The target was the eukaryotic large ribosomal subunit protein eL38.

Target sequence: MPKQITEIKDFLVLARRKDAKIVKIKKNSLNVKFKVRCSRYLFTLVVNDKDKAEKLKQSLPPGIQVIELK

Starting nanobody: QVQLVESGGGLVQAGDSLRLSCAASGLILSSRSVGWFRQAPGREREFVASITLLDFPYYGTDSVKGRFAISRDNAKNTMYLQMNSLKPEDTAVYYCAALRLSGGRMEVDYWGQGTQVTVSS

This is the structural model for those sequences.
């Protein structure tokens, strides 16, 4: 089930869950989208500040697989 | 040249507390995800805790989360691991580490030399 979240902290809480295996990142012209699947849901965070998006990318939990699209 | 130097290890009794320190040179800790790993003899090195450049903490197991607390002092370029209610199973060499996203995973690119923590029953 798709869900959009608005807070970076909430995304990081989701990404540390045991069932969060993969984070997908897509850079668009105006923003960066981060997606994580937890067992029931696909969560999406939209980050408009590209510097903040890079910091978030480097703040993902150890061992999680990260796929950067395009 | 990057160096990560751990200190604060030692021999303690079960139930005691210890605080480990990791002083960094050649690397600004506040610009990285940084953390602690441990290795008991005959076992694989395991993740204990990390703190990100957004100051978000991660803990490896529920047992550690309730007893250990990671923190960072940016002015001293030093990271800490407060270990409370220590158990004999916490006996290990504890390593400071810096992490970087590489090859699609958050992996360690710099290790410290390690500090021994021994918890007797």
């Amino acid at each position: 089930m798709p869900k959009q979240i608005t807070e970076i902290k909430d995304f990081l809480v989701l990404a540390r869950r045991k069932d969060a295996k993969i984070v997908k990142i897509k850079k668009n012209s105006l923003n960066v989208k981060f997606k994580v699947r937890c067992s029931r849901y696909l969560f999406t965070l939209v980050v408009n500040d590209k510097d903040k998006a890079e910091k978030l990318k480097q703040s993902l939990p150890p061992g999680i697989q990260v796929i950067e699209l395009k | 040249q990057v160096q990560l130097v751990e200190s604060g290890g030692g021999l303690v009794q079960a139930g005691d507390s210890l605080r480990l320190s990791c002083a960094a040179s050649g690397l600004i800790l506040s610009s990285r995800s940084v953390g602690w790993f441990r290795q008991a003899p005959g076992r694989e090195r395991e993740f204990v805790a990390s703190i990100t450049l957004l100051d978000f903490p991660y803990y490896g197991t529920d047992s550690v989360k309730g007893r250990f607390a990671i923190s960072r002092d940016n002015a001293k370029n030093t990271m800490y691991l407060q270990m409370n209610s220590l158990k004999p199973e916490d006996t290990a060499v504890y390593y400071c580490a810096a992490l970087r996203l590489s090859g699609g995973r958050m992996e360690v690119d710099y290790w410290g030399q390690g500090t021994q923590v021994t918890v007797s029953s």

All structures and effects on binding described here were computed, and none has been tested experimentally.

The Ser33Lys+Thr52Arg variant was set against the starting nanobody, the first reference, and its predicted binding was far inferior. In the reference, Ser33 in CDR1 hydrogen-bonded to the backbone of target Gln58, and Thr52 in CDR2 rested against target Ser59. With long, positively charged side chains at both positions, the binder could not be placed reliably. Crowding or charge repulsion may have been responsible, and neither swap was kept.

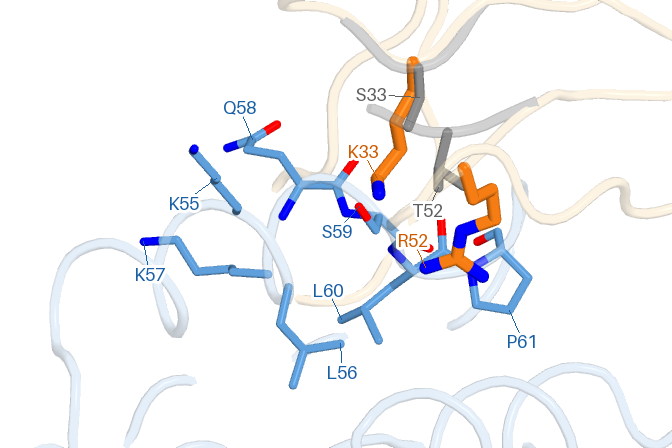
Ser33Lys+Thr52Arg laid onto the reference pose near target Gln58 and Ser59, with old side chains gray, new ones orange and target residues blue. These views use one predicted model apiece and draw its polar contacts as dashes; only those that persist from model to model count as bonds in the text.

The Ser33Asn+Leu101Ile+Ser102Leu+Glu107Ile variant was predicted to bind about as well as the reference. Asparagine, another compact polar residue, preserved the bond from binder position 33 to target Gln58. In CDR3, Ile101 kept its backbone bond to Gln58 and leaned on that residue instead of target Lys57 and Val66, while positions 102 and 107 made no lasting contact. New hydrogen bonds to target Ser59 and Gly63 may have offset packing lost elsewhere. The reference stayed.

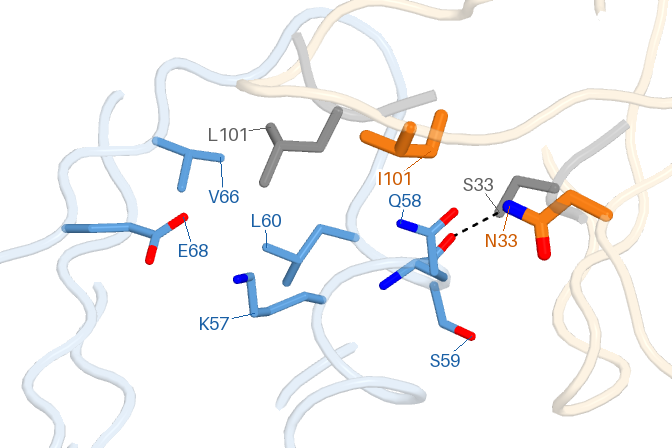
Leu101Ile and Ser33Asn beside target Lys57, Gln58 and Val66.

It would seem from the predictions that Arg32Tyr+Ser33Asn+Leu101Ile+Glu107Ile left affinity lower. The binder's Asn33 and Ile101 behaved as in the previous variant, and neither position 32 in CDR1 nor position 107 engaged the target steadily. Binder Leu99 came away from target Pro62, but such similar contacts did not clearly explain the decline. The set was dropped.

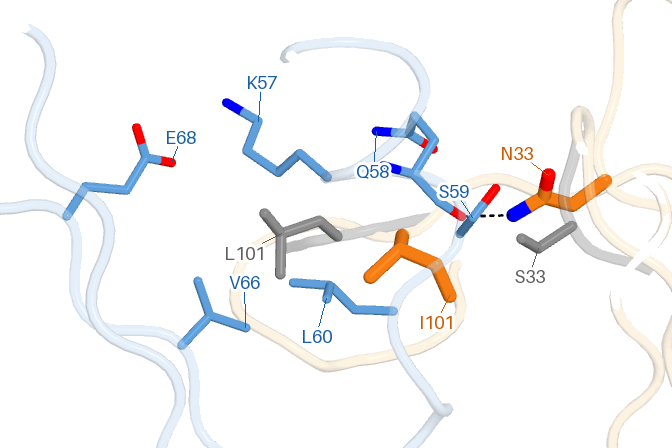
Leu101Ile and Ser33Asn with target residues including Gln58, Ser59 and Leu60.

Binding-wise, the Leu99Arg+Met106Leu variant was predicted to be severely impaired. Both original CDR3 residues lay against target Pro62, and Met106 also reached target Gln58, Leu60 and Pro61. The variant had no trustworthy pose and was discarded. A charge beside this nonpolar patch could be costly, as could replacing flexible methionine with branched leucine, but the effects could not be separated.

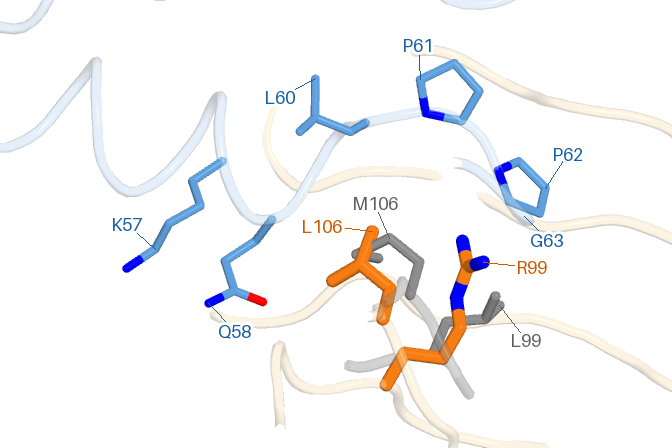
Leu99Arg+Met106Leu around target Leu60, Pro61 and Pro62.

As a variant of the reference, Tyr58Ser was a weaker predicted binder and was set aside. The CDR2 tyrosine had spanned target Arg16, Leu60 and Pro61 and hydrogen-bonded to the backbone of target Ser59. Serine retained only the Arg16 contact. New backbone bonds appeared elsewhere, but apparently could not replace a broad ring with a polar tip.

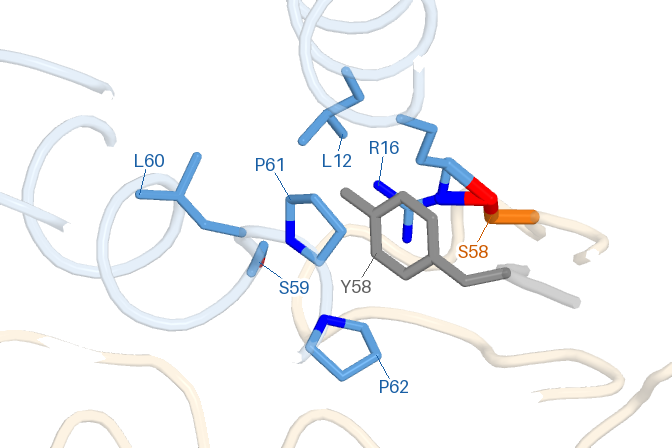
Tyr58Ser among target Arg16, Ser59, Leu60 and Pro61.

Variant Leu54Ser+Pro57Gln was computed to be affinity-lowering. In CDR2, Leu54 had nestled against Lys55, Leu56 and Ser59 on a target helix, whereas Pro57 only grazed target Arg16. Losing leucine's nonpolar surface was a plausible cause, though the paired swaps and an uncertain pose left that open. Neither was retained.

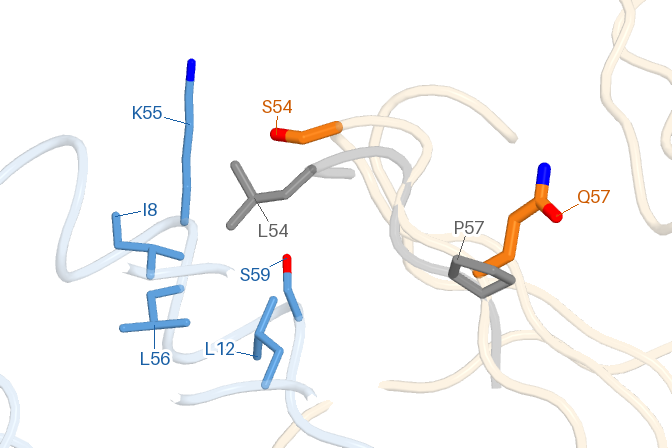
Leu54Ser+Pro57Gln near target Lys55, Leu56 and Ser59.

When Gly103Ser+Met106Gln was compared with the reference, its modeled binding was essentially indistinguishable. CDR3 position 103 had no stable contact before or after. Gln106 stayed against target Pro62, trading methionine's wider packing and backbone bond to target Gly63 for hydrogen bonds to the backbones of target Gln58 and Leu60. A flexible polar side chain thus seemed tolerable here, but the reference was unchanged.

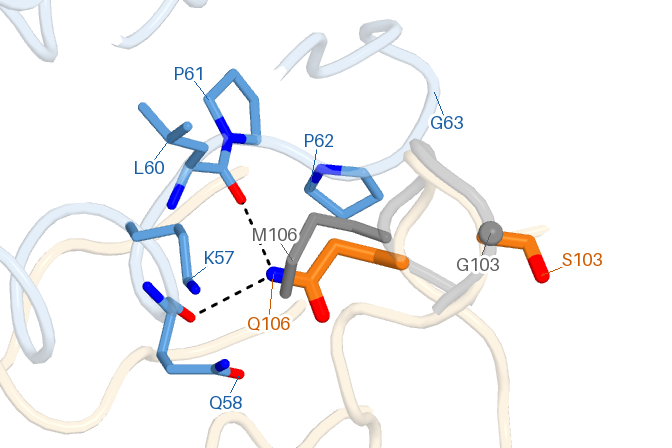
Gly103Ser+Met106Gln with target Gln58, Leu60 and Pro62.

The Ser31Lys+Ser33Asn+Phe56Tyr+Pro57Ile variant bound the target better, according to the prediction. In CDR1, Lys31 found no steady partner and Asn33 maintained the bond to target Gln58. In CDR2, Phe56 had touched target Lys9, Leu12, Val13 and Arg16, while Tyr56 held only Leu12. Ile57, however, formed a backbone hydrogen bond to Arg16, and binder Thr52 gained a bond to target Ser59. Removing proline may have let the loop settle differently, although no swap could be credited alone. This variant became the reference.

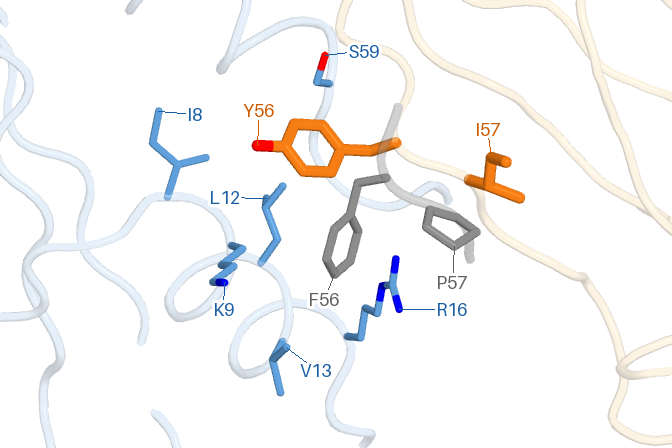
Phe56Tyr and Pro57Ile beside target Lys9, Leu12 and Arg16.

Leu53Ile appeared to leave predicted affinity where it was. Both side chains at this CDR2 position lay against target Lys55 and Gln58, as might be expected of nonpolar residues of equal size. The reference kept its leucine.

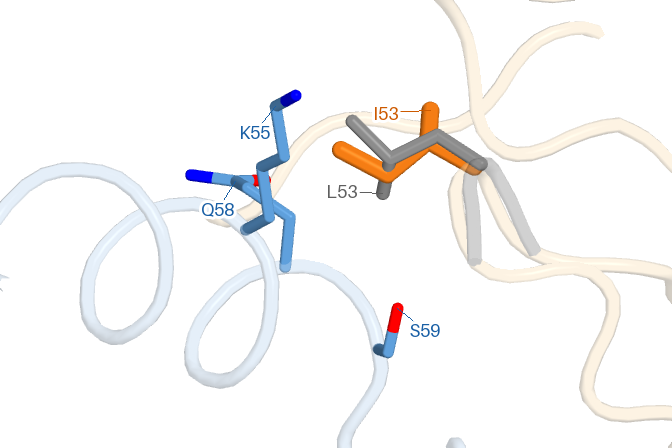
Leu53Ile next to target Lys55, Gln58 and Ser59.

In terms of computed binding, Asn33Tyr+Gly104His was greatly impaired. Binder Tyr33 gave up the bond to the backbone of target Gln58, instead touching Ser59 and bonding to the backbone of Leu60. In CDR3, His104 kept the backbone pairing with target Val66 and added further hydrogen bonding there. The new contacts evidently did not compensate, perhaps because position 33 needed a small residue or the loop needed glycine's flexibility. Both swaps were dropped.

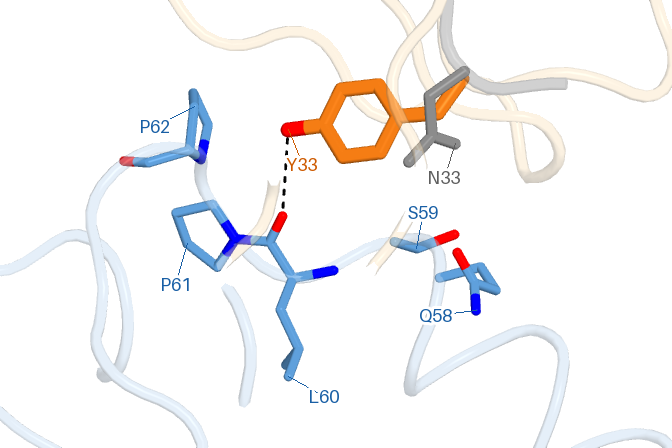
Asn33Tyr alongside target Gln58, Ser59 and Leu60.

Built on the reference, Arg32Tyr+Glu107Ile was a stronger predicted binder. Neither position contacted the target steadily before or after, so the effect was presumably indirect. Binder Leu101 shifted from target Lys57 and Val66 to Gln58, Leu60 and Pro62, while framework residue Phe47 left Pro62. Both swaps had appeared in an earlier variant that fared worse, suggesting that their value depended on the surrounding sequence. This time they were carried forward.

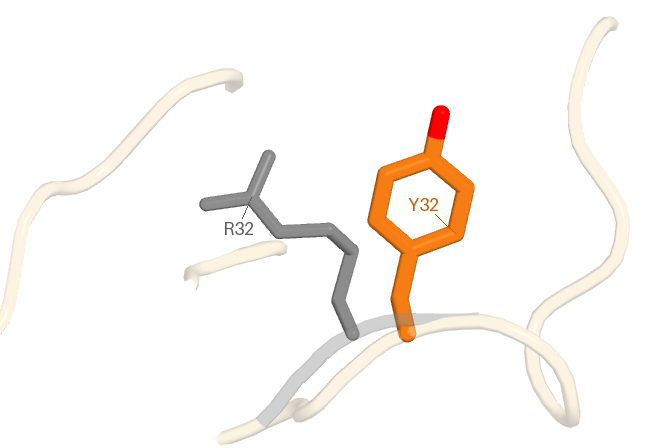
Arg32Tyr, with no target residue close enough to be drawn.

Leu53Ile, made on this updated reference, was modeled as affinity-enhancing. Isoleucine remained against target Lys55 and lost leucine's contact with target Gln58, so the contacts did not explain the gain. A swap that had been neutral in the earlier background now joined the reference.

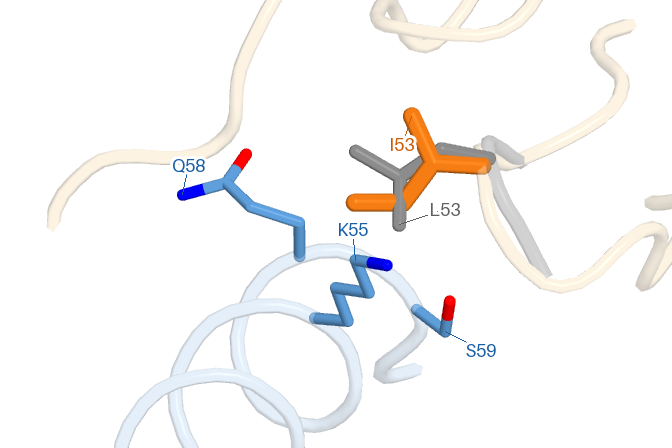
Leu53Ile with target Lys55, Gln58 and Ser59.

Set against the reference, Leu29Ile+Leu99Ile showed much the same predicted binding. Position 29 in CDR1 had no persistent target contact, and by now neither did position 99 in CDR3. The isoleucines added none, although binder Leu54 regained its contact with target Leu56. These conservative swaps were not adopted.

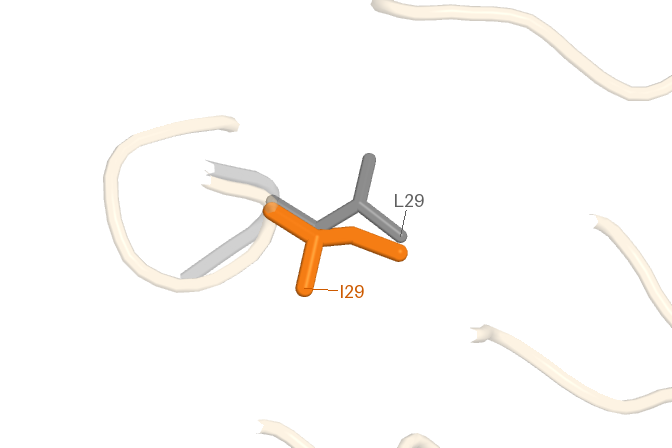
Leu29Ile, with no target residue near enough to show.

The Leu54Phe+Tyr56Leu variant was expected to bind far worse. In the reference, binder Leu54 met target Lys55 and Ser59, and binder Tyr56 now covered target Lys9 and Leu12. The variant yielded no dependable pose and was rejected. Both replacements were hydrophobic, which suggested that these helical surfaces needed particular shapes as well as nonpolar character.

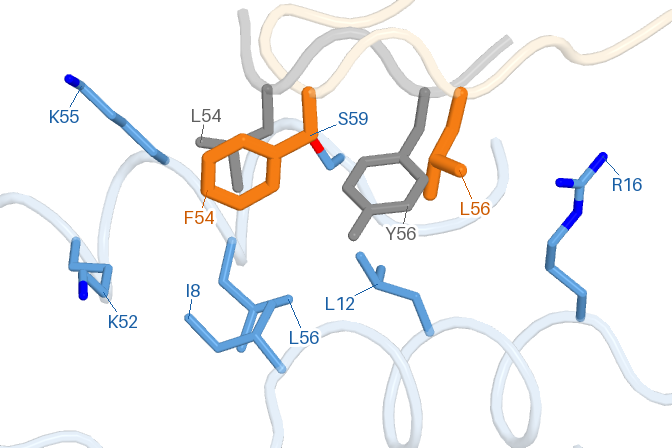
Leu54Phe+Tyr56Leu near target Leu12, Lys55 and Ser59.

It would seem that Ile28Thr left computed affinity about level. This CDR1 position had no regular contact with the target as either residue, which probably explained why added polarity mattered little. Isoleucine stayed.

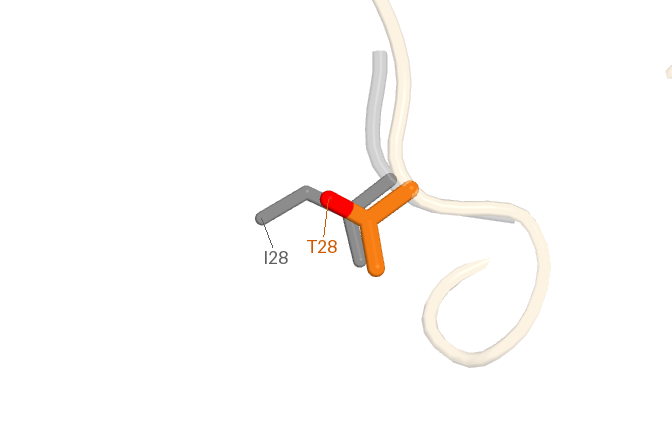
Ile28Thr, with no target residue within drawing distance.

Binding-wise, Thr52Ile+Arg100Thr was heavily impaired in the prediction. Binder Thr52 had both touched and hydrogen-bonded to target Ser59, while Arg100 in CDR3 merely brushed target Gln58. Isoleucine lacks the hydroxyl for such a bond, making it a natural suspect. Still, the variant's placement was uncertain and losing the arginine could also have mattered. Neither swap was kept.

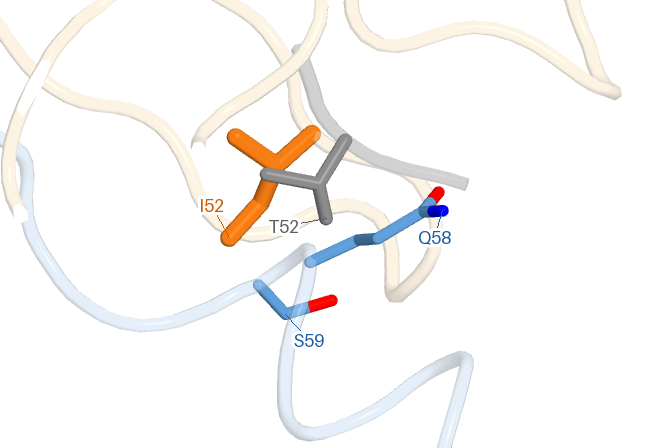
Thr52Ile beside target Gln58 and Ser59.

As a variant of the reference, Leu101His was a weaker binder in the model. Histidine kept the backbone bond to target Gln58 and added bonds to the backbones of Gln58 and Leu60, but lost leucine's packing against target Leu60 and Pro62. Nonpolar coverage appeared to be worth more here than extra hydrogen bonds, and leucine was retained.

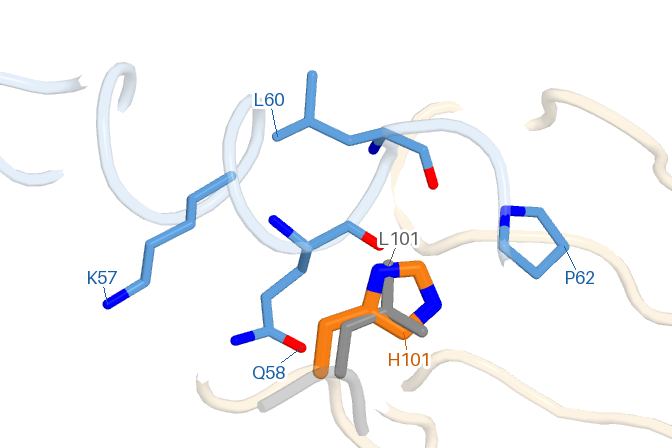
Leu101His among target Gln58, Leu60 and Pro62.

Variant Gly103Gln was predicted to be affinity-preserving. The CDR3 glycine had skimmed target Ile64 and Val66, and glutamine extended that faint contact to Ile67 and Glu68. There seemed to be room for a longer side chain but little for it to grip, so the reference stood.

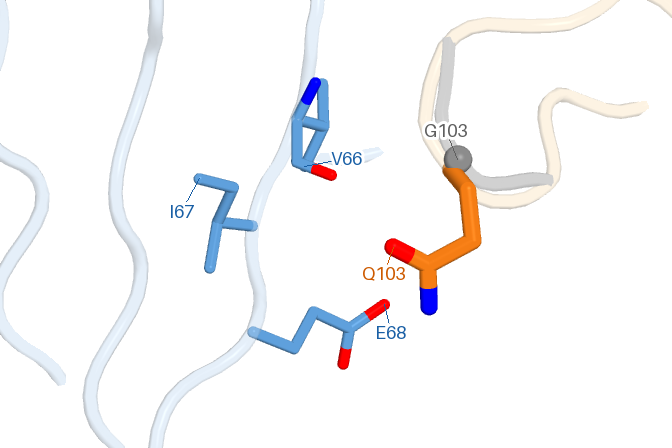
Gly103Gln near target Val66, Ile67 and Glu68.

The best design overall carried Ser31Lys+Arg32Tyr+Ser33Asn+Leu53Ile+Phe56Tyr+Pro57Ile+Glu107Ile. It was predicted to bind far better than the starting nanobody, with moderate confidence in its modeled interface.

Final sequence: QVQLVESGGGLVQAGDSLRLSCAASGLILSKYNVGWFRQAPGREREFVASITILDYIYYGTDSVKGRFAISRDNAKNTMYLQMNSLKPEDTAVYYCAALRLSGGRMIVDYWGQGTQVTVSS

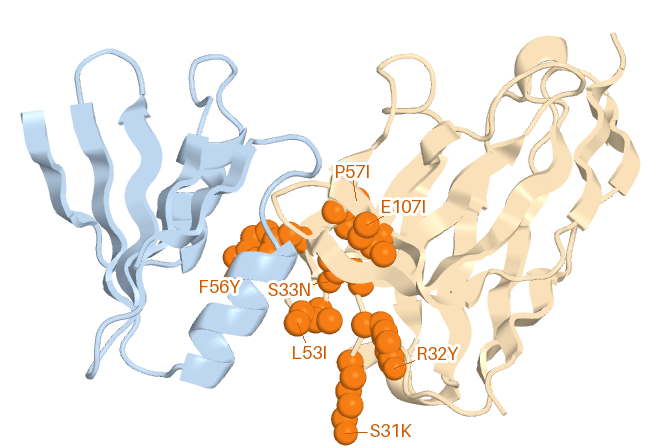
The whole final complex, with the target pale blue, the binder pale orange and side chains that differ from the start shown as orange spheres.

Taken together, the predictions favored a binder that gripped the target from Lys55 to Gly63, where a helix gives way to a loop, while also reaching target Lys9, Leu12 and Arg16. Compact polar residues suited binder positions 33 and 52, with asparagine or serine bonding to the backbone of target Gln58 and threonine to target Ser59. Around them, the binder's aliphatic Ile53 and Leu54 covered target Lys55, and its Leu101 covered target Leu60 and Pro62. The favored CDR2 also had an aromatic ring at 56, a backbone bond from Ile57 to target Arg16, and Tyr58 bridging that arginine and the target loop. At binder position 106, methionine or glutamine could lie against target Pro62.

The predictions argued against shrinking binder Tyr58 to serine or replacing Leu101 with histidine. They also disfavored variants with bulky residues at binder positions 33 or 52, a replacement for Leu54, or arginine at 99, though each of those came with another swap. Binder positions 28 and 103 tolerated the changes tried. Extra hydrogen bonds alone did not ensure better predicted binding, and swaps that brought no gain in one background were sometimes favored in another.